# Side-chain variants of a minibinder against a gammaproteobacterial acetyltransferase

The binder covered a mixed surface on an acetyltransferase from Gammaproteobacteria: a loop bearing aromatic and acidic side chains, a helical face, and several strands presenting both polar and hydrophobic groups. All structures and binding effects were computed, and no binder was made or assayed.

Target sequence: MQLSGQRIKLSPFDETDKRLFIEISMCPKMMEHVYEAFTYEDAAAAFAAKSQPWTIESDGWLSLGISETETGEKLGNIGLKIVNHEAKIAVVGYMIKQGAQGKGFASEALNLLKDYALNGLELNKLTATCSVHNMGSFKLLEKLGFVREGRLQQNSLISNKYVDDYIYGLCK

Starting binder sequence: SRIARALRRLADFLAKLPAPPEELTLDVDDDDETVYVVVAHAAGSKKAKPYSHRSTEERAQRSLTSLENKMMPVDGFVAKVKLE

Computed backbone of the complex, before any changes:
Amino acid sequence: MQLSGQRIKLSPFDETDKRLFIEISMCPKMMEHVYEAFTYEDAAAAFAAKSQPWTIESDGWLSLGISETETGEKLGNIGLKIVNHEAKIAVVGYMIKQGAQGKGFASEALNLLKDYALNGLELNKLTATCSVHNMGSFKLLEKLGFVREGRLQQNSLISNKYVDDYIYGLCK
Amino acid sequence: SRIARALRRLADFLAKLPAPPEELTLDVDDDDETVYVVVAHAAGSKKAKPYSHRSTEERAQRSLTSLENKMMPVDGFVAKVKLE
Repeated sequence: MQLSGQRIKLSPFDETDKRLFIEISMCPKMMEHVYEAFTYEDAAAAFAAKSQPWTIESDGWLSLGISETETGEKLGNIGLKIVNHEAKIAVVGYMIKQGAQGKGFASEALNLLKDYALNGLELNKLTATCSVHNMGSFKLLEKLGFVREGRLQQNSLISNKYVDDYIYGLCK
Repeated sequence: SRIARALRRLADFLAKLPAPPEELTLDVDDDDETVYVVVAHAAGSKKAKPYSHRSTEERAQRSLTSLENKMMPVDGFVAKVKLE
């Protein structure tokens, strides 16, 4: 499957997405609100795990590479994971490389995924969590219609400090 | 601190294993005070380490679930560890 937007395309992870995924996963700045930055070995293993075949019955991530339509340049990745098959609820997440941030690519990518998830896959709800300190992320979610449903106290441990997370939802 | 020592004992034990286990109870007897530790590793990695800790199993399971729902593919389990 492939989702096409005005400036970007979303395509299932393949070998062409590996280099950027590893670069992002090893970058402390990119990972600052997510998880400890990976070593190369761990990032490569994580890429292999995220590249597994996916169906609506899968428990793992549907992982999509984000590329610029005119140049083919890889910009990042976006995906979803079904967390409740009976209720048709999925969590979504994305990462845009530093040189591509602030240009609306994340917004366009999340819009494409949102439409595919709710209308194409017929899911009932999308959810997302992010650090309360990640203003770019939670502002983007709000812009796209996600509603803040709560604050999870001390939900993440990053750089030996507990951080609260916001949890967001978007119903069909 | 007691928690720091428990985390160190757990980390040392995990370092000796050939692969991460699916569950673990480390040095716990019936009357012991315990802590529940979320142990994590990058998906497909053989190296696991403590990620977070909680006073109850339920809170540790919620932390594990939240970790597994992050965009980065991380696997984990909850370990029950003695507080000394």

Each variant was built from, and compared with, the best design up to that point, termed the reference. Mutated positions always belong to the binder.

## 1. Lys49 to Gln

For binding to the target, Lys49 to Gln was predicted to be harmful. In the third strand, lysine had formed a salt bridge with target Glu36, which neutral glutamine cannot do. The variant could not be placed reliably on the target, so the importance of this charge pair was only an inference. Lys49 was retained.

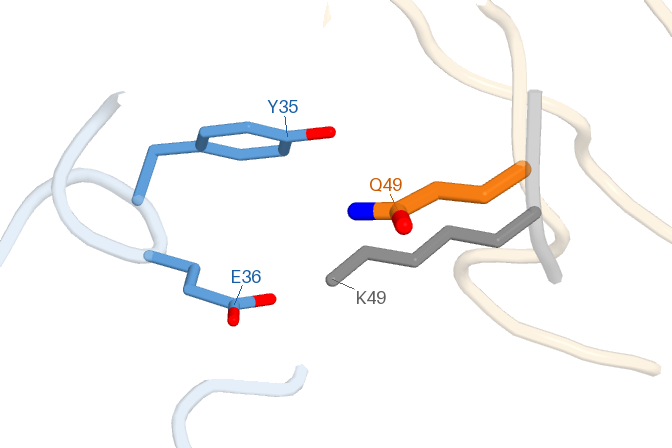
Lys49 to Gln near target Tyr35 and Glu36, with the old side chain gray, the new one orange and target residues blue. Dashes in these pictures mark polar contacts in a single prediction; some don't hold up in repeat predictions, and the text doesn't count them.

## 2. Lys70 to Arg

Bearing Lys70 to Arg, the binder was predicted to bind with essentially unchanged strength. Both residues, in the second helix, hydrogen-bonded to target Ser156. Arginine also formed a salt bridge with target Asp165 and reached Val34, hydrogen-bonding to its backbone. These additions brought no evident advantage, and lysine stayed.

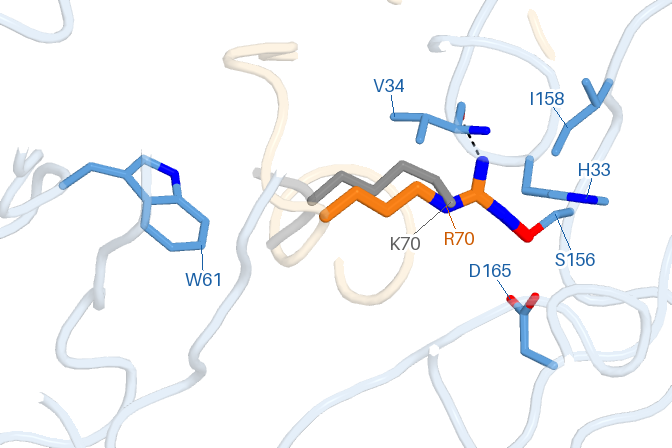
Lys70 to Arg among target Val34, Ser156 and Asp165.

## 3. Arg54 to Phe

With Arg54 to Phe, the binder was expected to outbind the reference. This third-strand position exchanged a hydrogen bond to the backbone of target Gln154 for contact with target Tyr162, and an aromatic ring plausibly suited that tyrosine better than a flexible, charged chain. Binder Ser52 also gained contact with target Leu157, while binder Met71 shifted from target Trp61 toward Tyr94 and Met95. The variant became the reference.

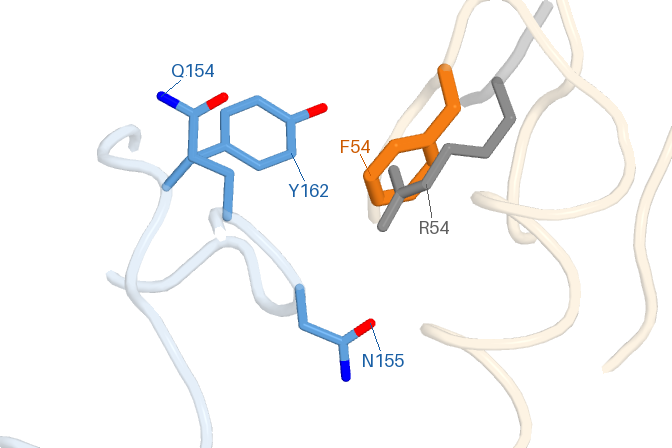
Arg54 to Phe beside target Gln154, Asn155 and Tyr162.

## 4. Asn69 to Asp

Asn69 to Asp was computed to be beneficial for binding. In the second helix, asparagine had hydrogen-bonded to target Lys81 and rested against Val91. Aspartate kept the Val91 contact and turned the hydrogen bond into a salt bridge, probably helping by adding a complementary charge with little change in shape. Binder Lys70 also gained contact with target Thr129. Asp69 was carried forward.

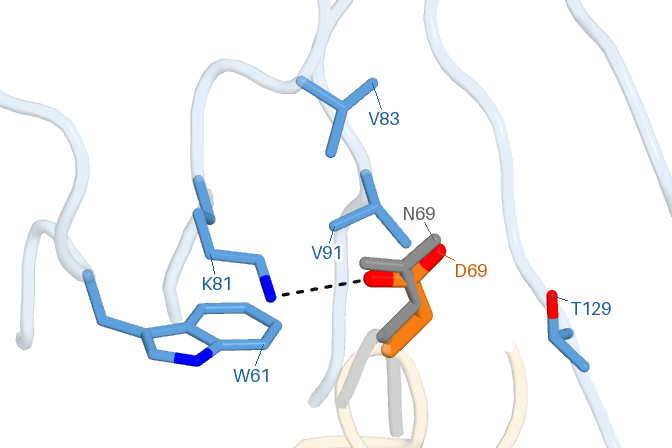
Asn69 to Asp near target Lys81, Val91 and Thr129.

## 5. Met71 to Ala

Carrying Met71 to Ala, the binder was predicted to bind more strongly. The loop methionine had lain against target Asn77, Gly93, Tyr94 and Met95, whereas alanine touched only Val34. The backbone hydrogen bond to target Lys50 passed to binder Met72, and binder Ala43 and Lys70 gained contact with target Ala46 and Cys130, respectively. Although other interactions were lost, including that of binder Glu68 with target Lys81, the smaller residue may have let the loop settle more favorably. Ala71 was adopted.

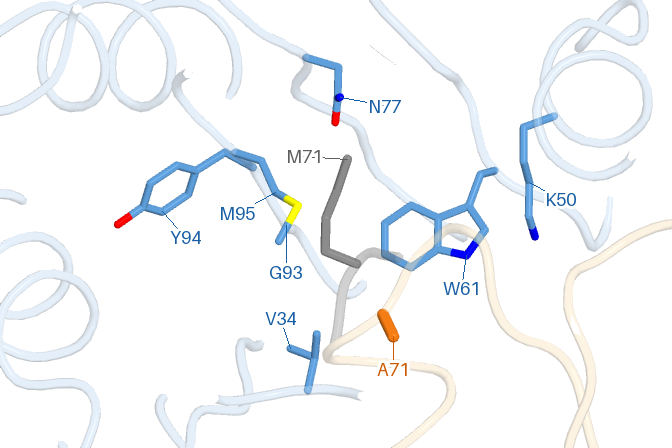
Met71 to Ala amid target Val34, Lys50, Asn77, Gly93, Tyr94 and Met95.

## 6. Val74 to Ala

With Val74 to Ala, the binder was expected to fall far short of the reference. From the fourth strand, valine had contacted both target Tyr35 and Phe38, while alanine reached only Tyr35. The branched side chain apparently supplied the nonpolar bulk needed to engage both rings. Val74 was kept.

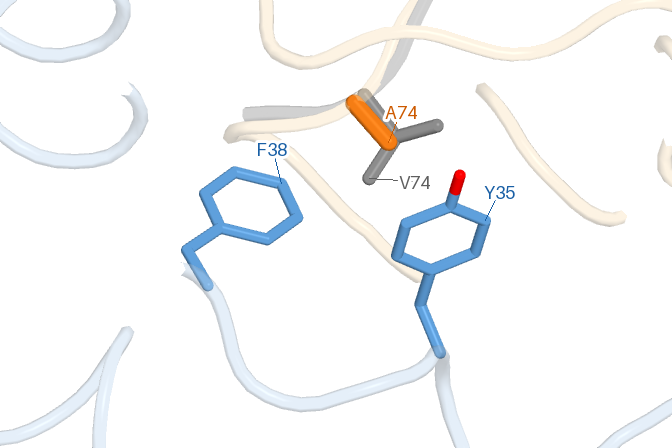
Val74 to Ala beside target Tyr35 and Phe38.

## 7. Arg62 to Met

For predicted binding, Arg62 to Met was inconsequential. Both side chains leaned from the second helix onto target Leu152, suggesting that this contact did not require a charge. A new backbone hydrogen bond from binder Ser63 to target Asn155 brought no clear benefit. The reference kept Arg62.

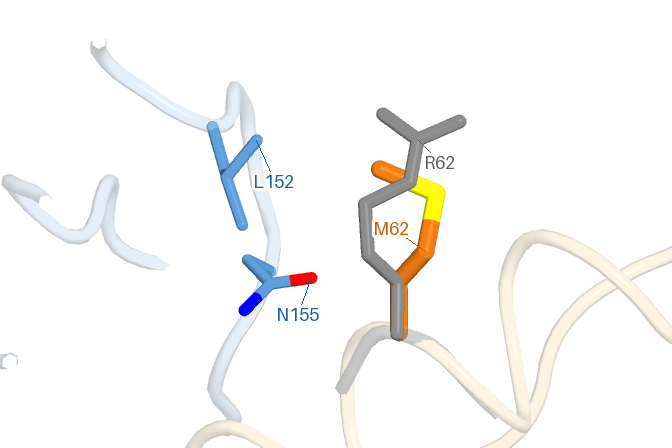
Arg62 to Met near target Leu152 and Asn155.

## 8. Ala43 to Ile

Bearing Ala43 to Ile, the binder was predicted to bind less strongly. This loop position kept its main-chain hydrogen bond with target Ala46, but its packing moved from target Ala46 and Lys50 to Ala49. Binder Met72 also lost its hold on target Lys50. Despite gains elsewhere, isoleucine seemed too bulky for a close approach to the target helix, and alanine remained.

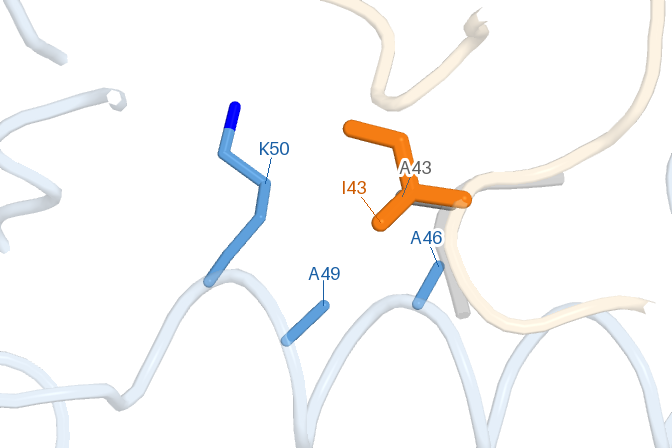
Ala43 to Ile against target Ala46, Ala49 and Lys50.

## 9. Arg62 to Lys

With Arg62 to Lys, the binder was expected to underperform the reference by a wide margin. Arginine had contacted target Leu152, but the lysine variant yielded no trustworthy binding arrangement. The contacts did not explain this, since lysine preserved the charge and uncharged methionine had been tolerated. The mutation was discarded.

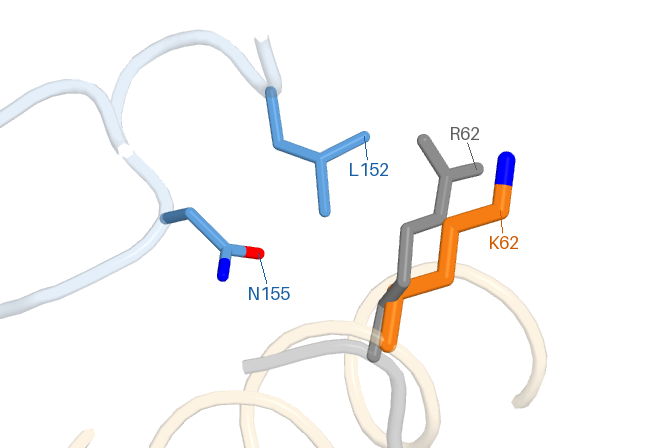
Arg62 to Lys near target Leu152 and Asn155.

## 10. Tyr51 to Arg

In the model, Tyr51 to Arg was detrimental to binding. The third-strand tyrosine had touched target Tyr35 and Leu157 and hydrogen-bonded to the Leu157 backbone. Arginine kept the Tyr35 contact and formed a salt bridge with target Glu36, but lost both links to Leu157. Bridging two parts of the target appeared to be worth more than another charge pair, and Tyr51 stayed.

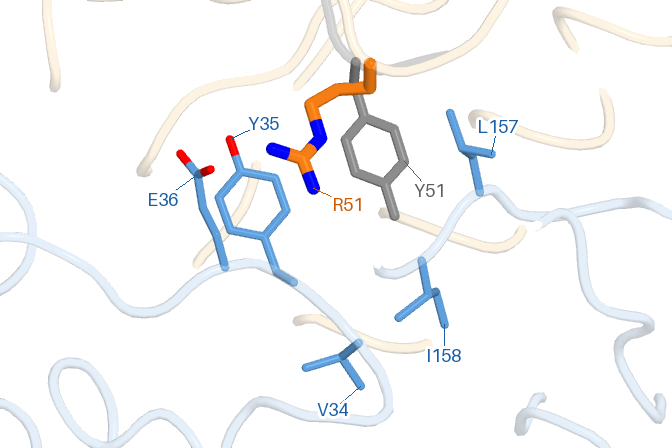
Tyr51 to Arg among target Tyr35, Glu36 and Leu157.

## 11. Ser52 to Ala and Pro73 to Ser

Bearing both Ser52 to Ala and Pro73 to Ser, the binder was predicted to bind more strongly. Strand position 52 remained against target Leu157, while loop position 73 kept target Phe38 and released Phe21. Binder Met72 gained a backbone hydrogen bond to target Trp61 and contact with Gly93, although its packing against target Lys50 was lost, as was a salt bridge from binder Asp75 to that lysine. Alanine may have suited the nonpolar leucine, or removing proline may have freed the loop, but the contributions could not be separated. Both mutations entered the reference.

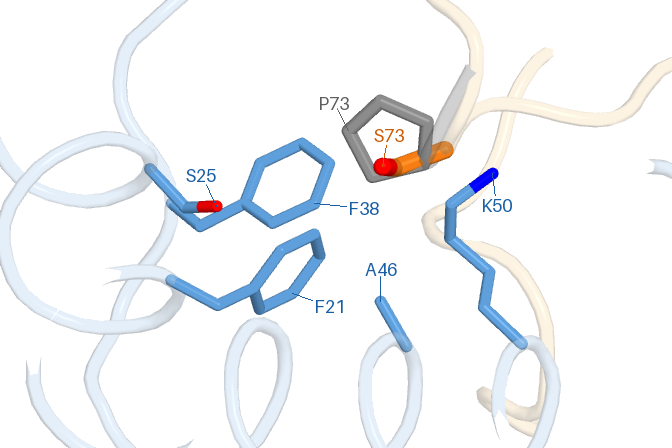
Pro73 to Ser near target Phe21, Phe38 and Lys50.

## 12. Lys70 to Arg

With Lys70 to Arg in this later background, the binder was expected to track the reference closely. Lysine by now formed its own salt bridge with target Asp165, besides hydrogen-bonding to Ser156 and touching Thr129. Arginine preserved these interactions, lost contact with target Cys130 and added a hydrogen bond to the Val34 backbone. Either long, basic residue seemed adequate, and lysine was retained.

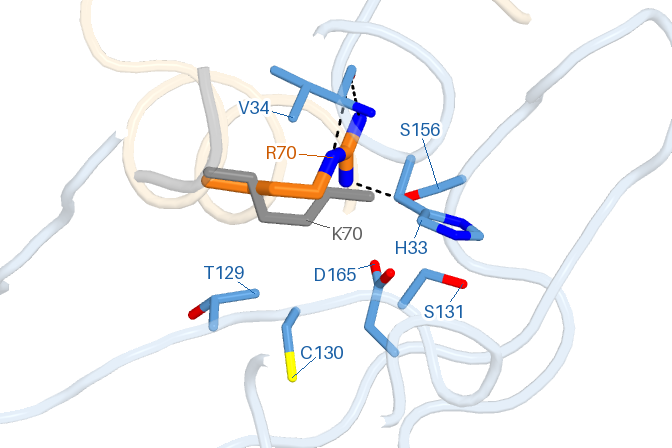
Lys70 to Arg among target Val34, Thr129, Cys130, Ser156 and Asp165.

## 13. Arg59 to Met

Arg59 to Met had little effect on predicted binding. From the second helix, arginine had hydrogen-bonded to the backbone of target Gln154, whereas methionine made no persistent contact with the target. That bond therefore appeared dispensable. The reference was unchanged.

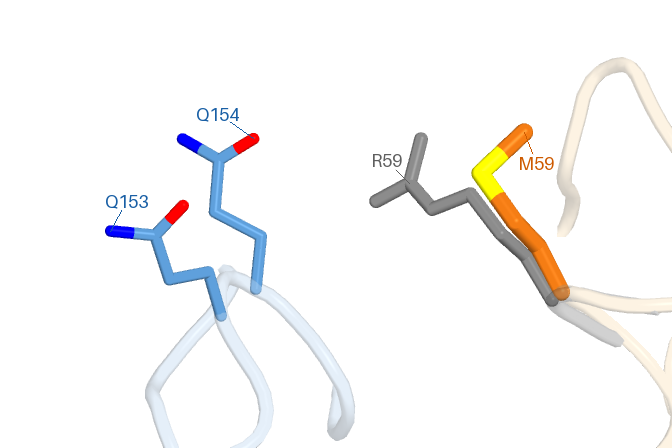
Arg59 to Met beside target Gln153 and Gln154.

## 14. Ser63 to Ala and Asp69 to Leu

Carrying Ser63 to Ala and Asp69 to Leu, the binder was predicted to bind much less strongly. Ser63 had hydrogen-bonded to the backbone of target Asn155, a residue that alanine only grazed. Leu69 still touched target Val91 but offered Lys81 no polar partner. The second helix thus lost two polar anchors, and either or both could have been responsible. Neither mutation was kept.

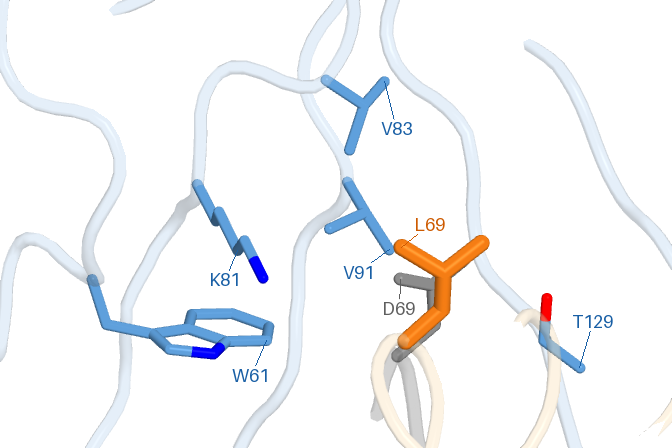
Asp69 to Leu near target Lys81 and Val91.

## 15. Phe54 to Tyr and Asp69 to Asn

With Phe54 to Tyr and Asp69 to Asn, the binder was expected to perform about as well as the reference. Tyr54 stayed against target Tyr162 and added hydrogen bonds to the backbone of Gln154 and Asn155, while binder Arg59 lost its bond to Gln154. Asn69 reduced the salt bridge with target Lys81 to a hydrogen bond. Since aspartate had earlier been favored, opposing effects may have cancelled, although tyrosine was never examined alone. The pair was not adopted.

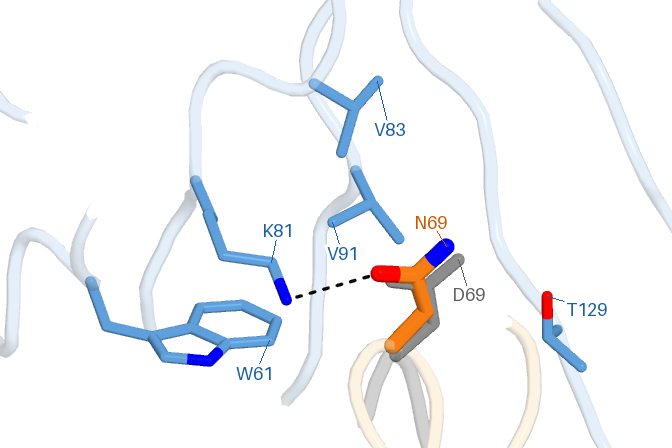
Asp69 to Asn near target Lys81 and Val91.

## Final design and interface preferences

The best design was variant 11, which combined Ser52 to Ala, Arg54 to Phe, Asn69 to Asp, Met71 to Ala and Pro73 to Ser. It was predicted to bind far better than the starting design, with a confidently modelled interface.

Final binder sequence: SRIARALRRLADFLAKLPAPPEELTLDVDDDDETVYVVVAHAAGSKKAKPYAHFSTEERAQRSLTSLEDKAMSVDGFVAKVKLE

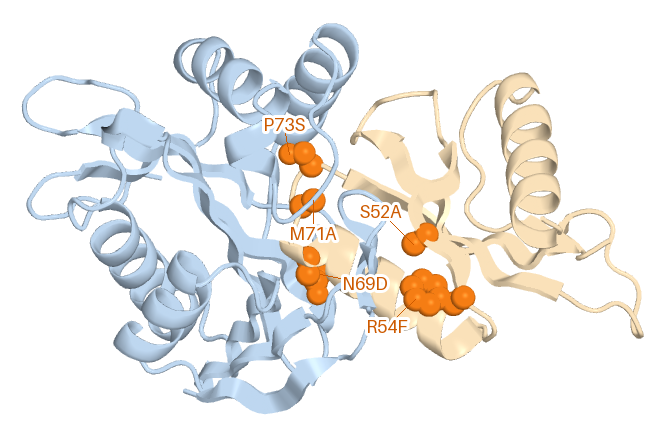
The final complex, with the target pale blue, the binder pale orange and side chains that differ from the start as orange spheres.

The predictions favored a binder that met the target's exposed rings with nonpolar or aromatic side chains: Val74 against target Tyr35 and Phe38, Tyr51 linking target Tyr35 to Leu157, and an aromatic residue at 54 against target Tyr162. They also favored complementary charges, with Lys49 facing target Glu36, Asp69 facing target Lys81, and lysine or arginine at 70 near target Ser156 and Asp165. Alanine was preferred to the larger residues tried at binder positions 43 and 71, and Ala52 and Ser73 were favored as a pair. Positions 59 and 62 tolerated methionine.

The changes to avoid, according to the models, were shrinking Val74, enlarging Ala43, neutralizing Lys49, trading Tyr51 for arginine, placing lysine at 62, and removing the polar groups at 63 and 69 together.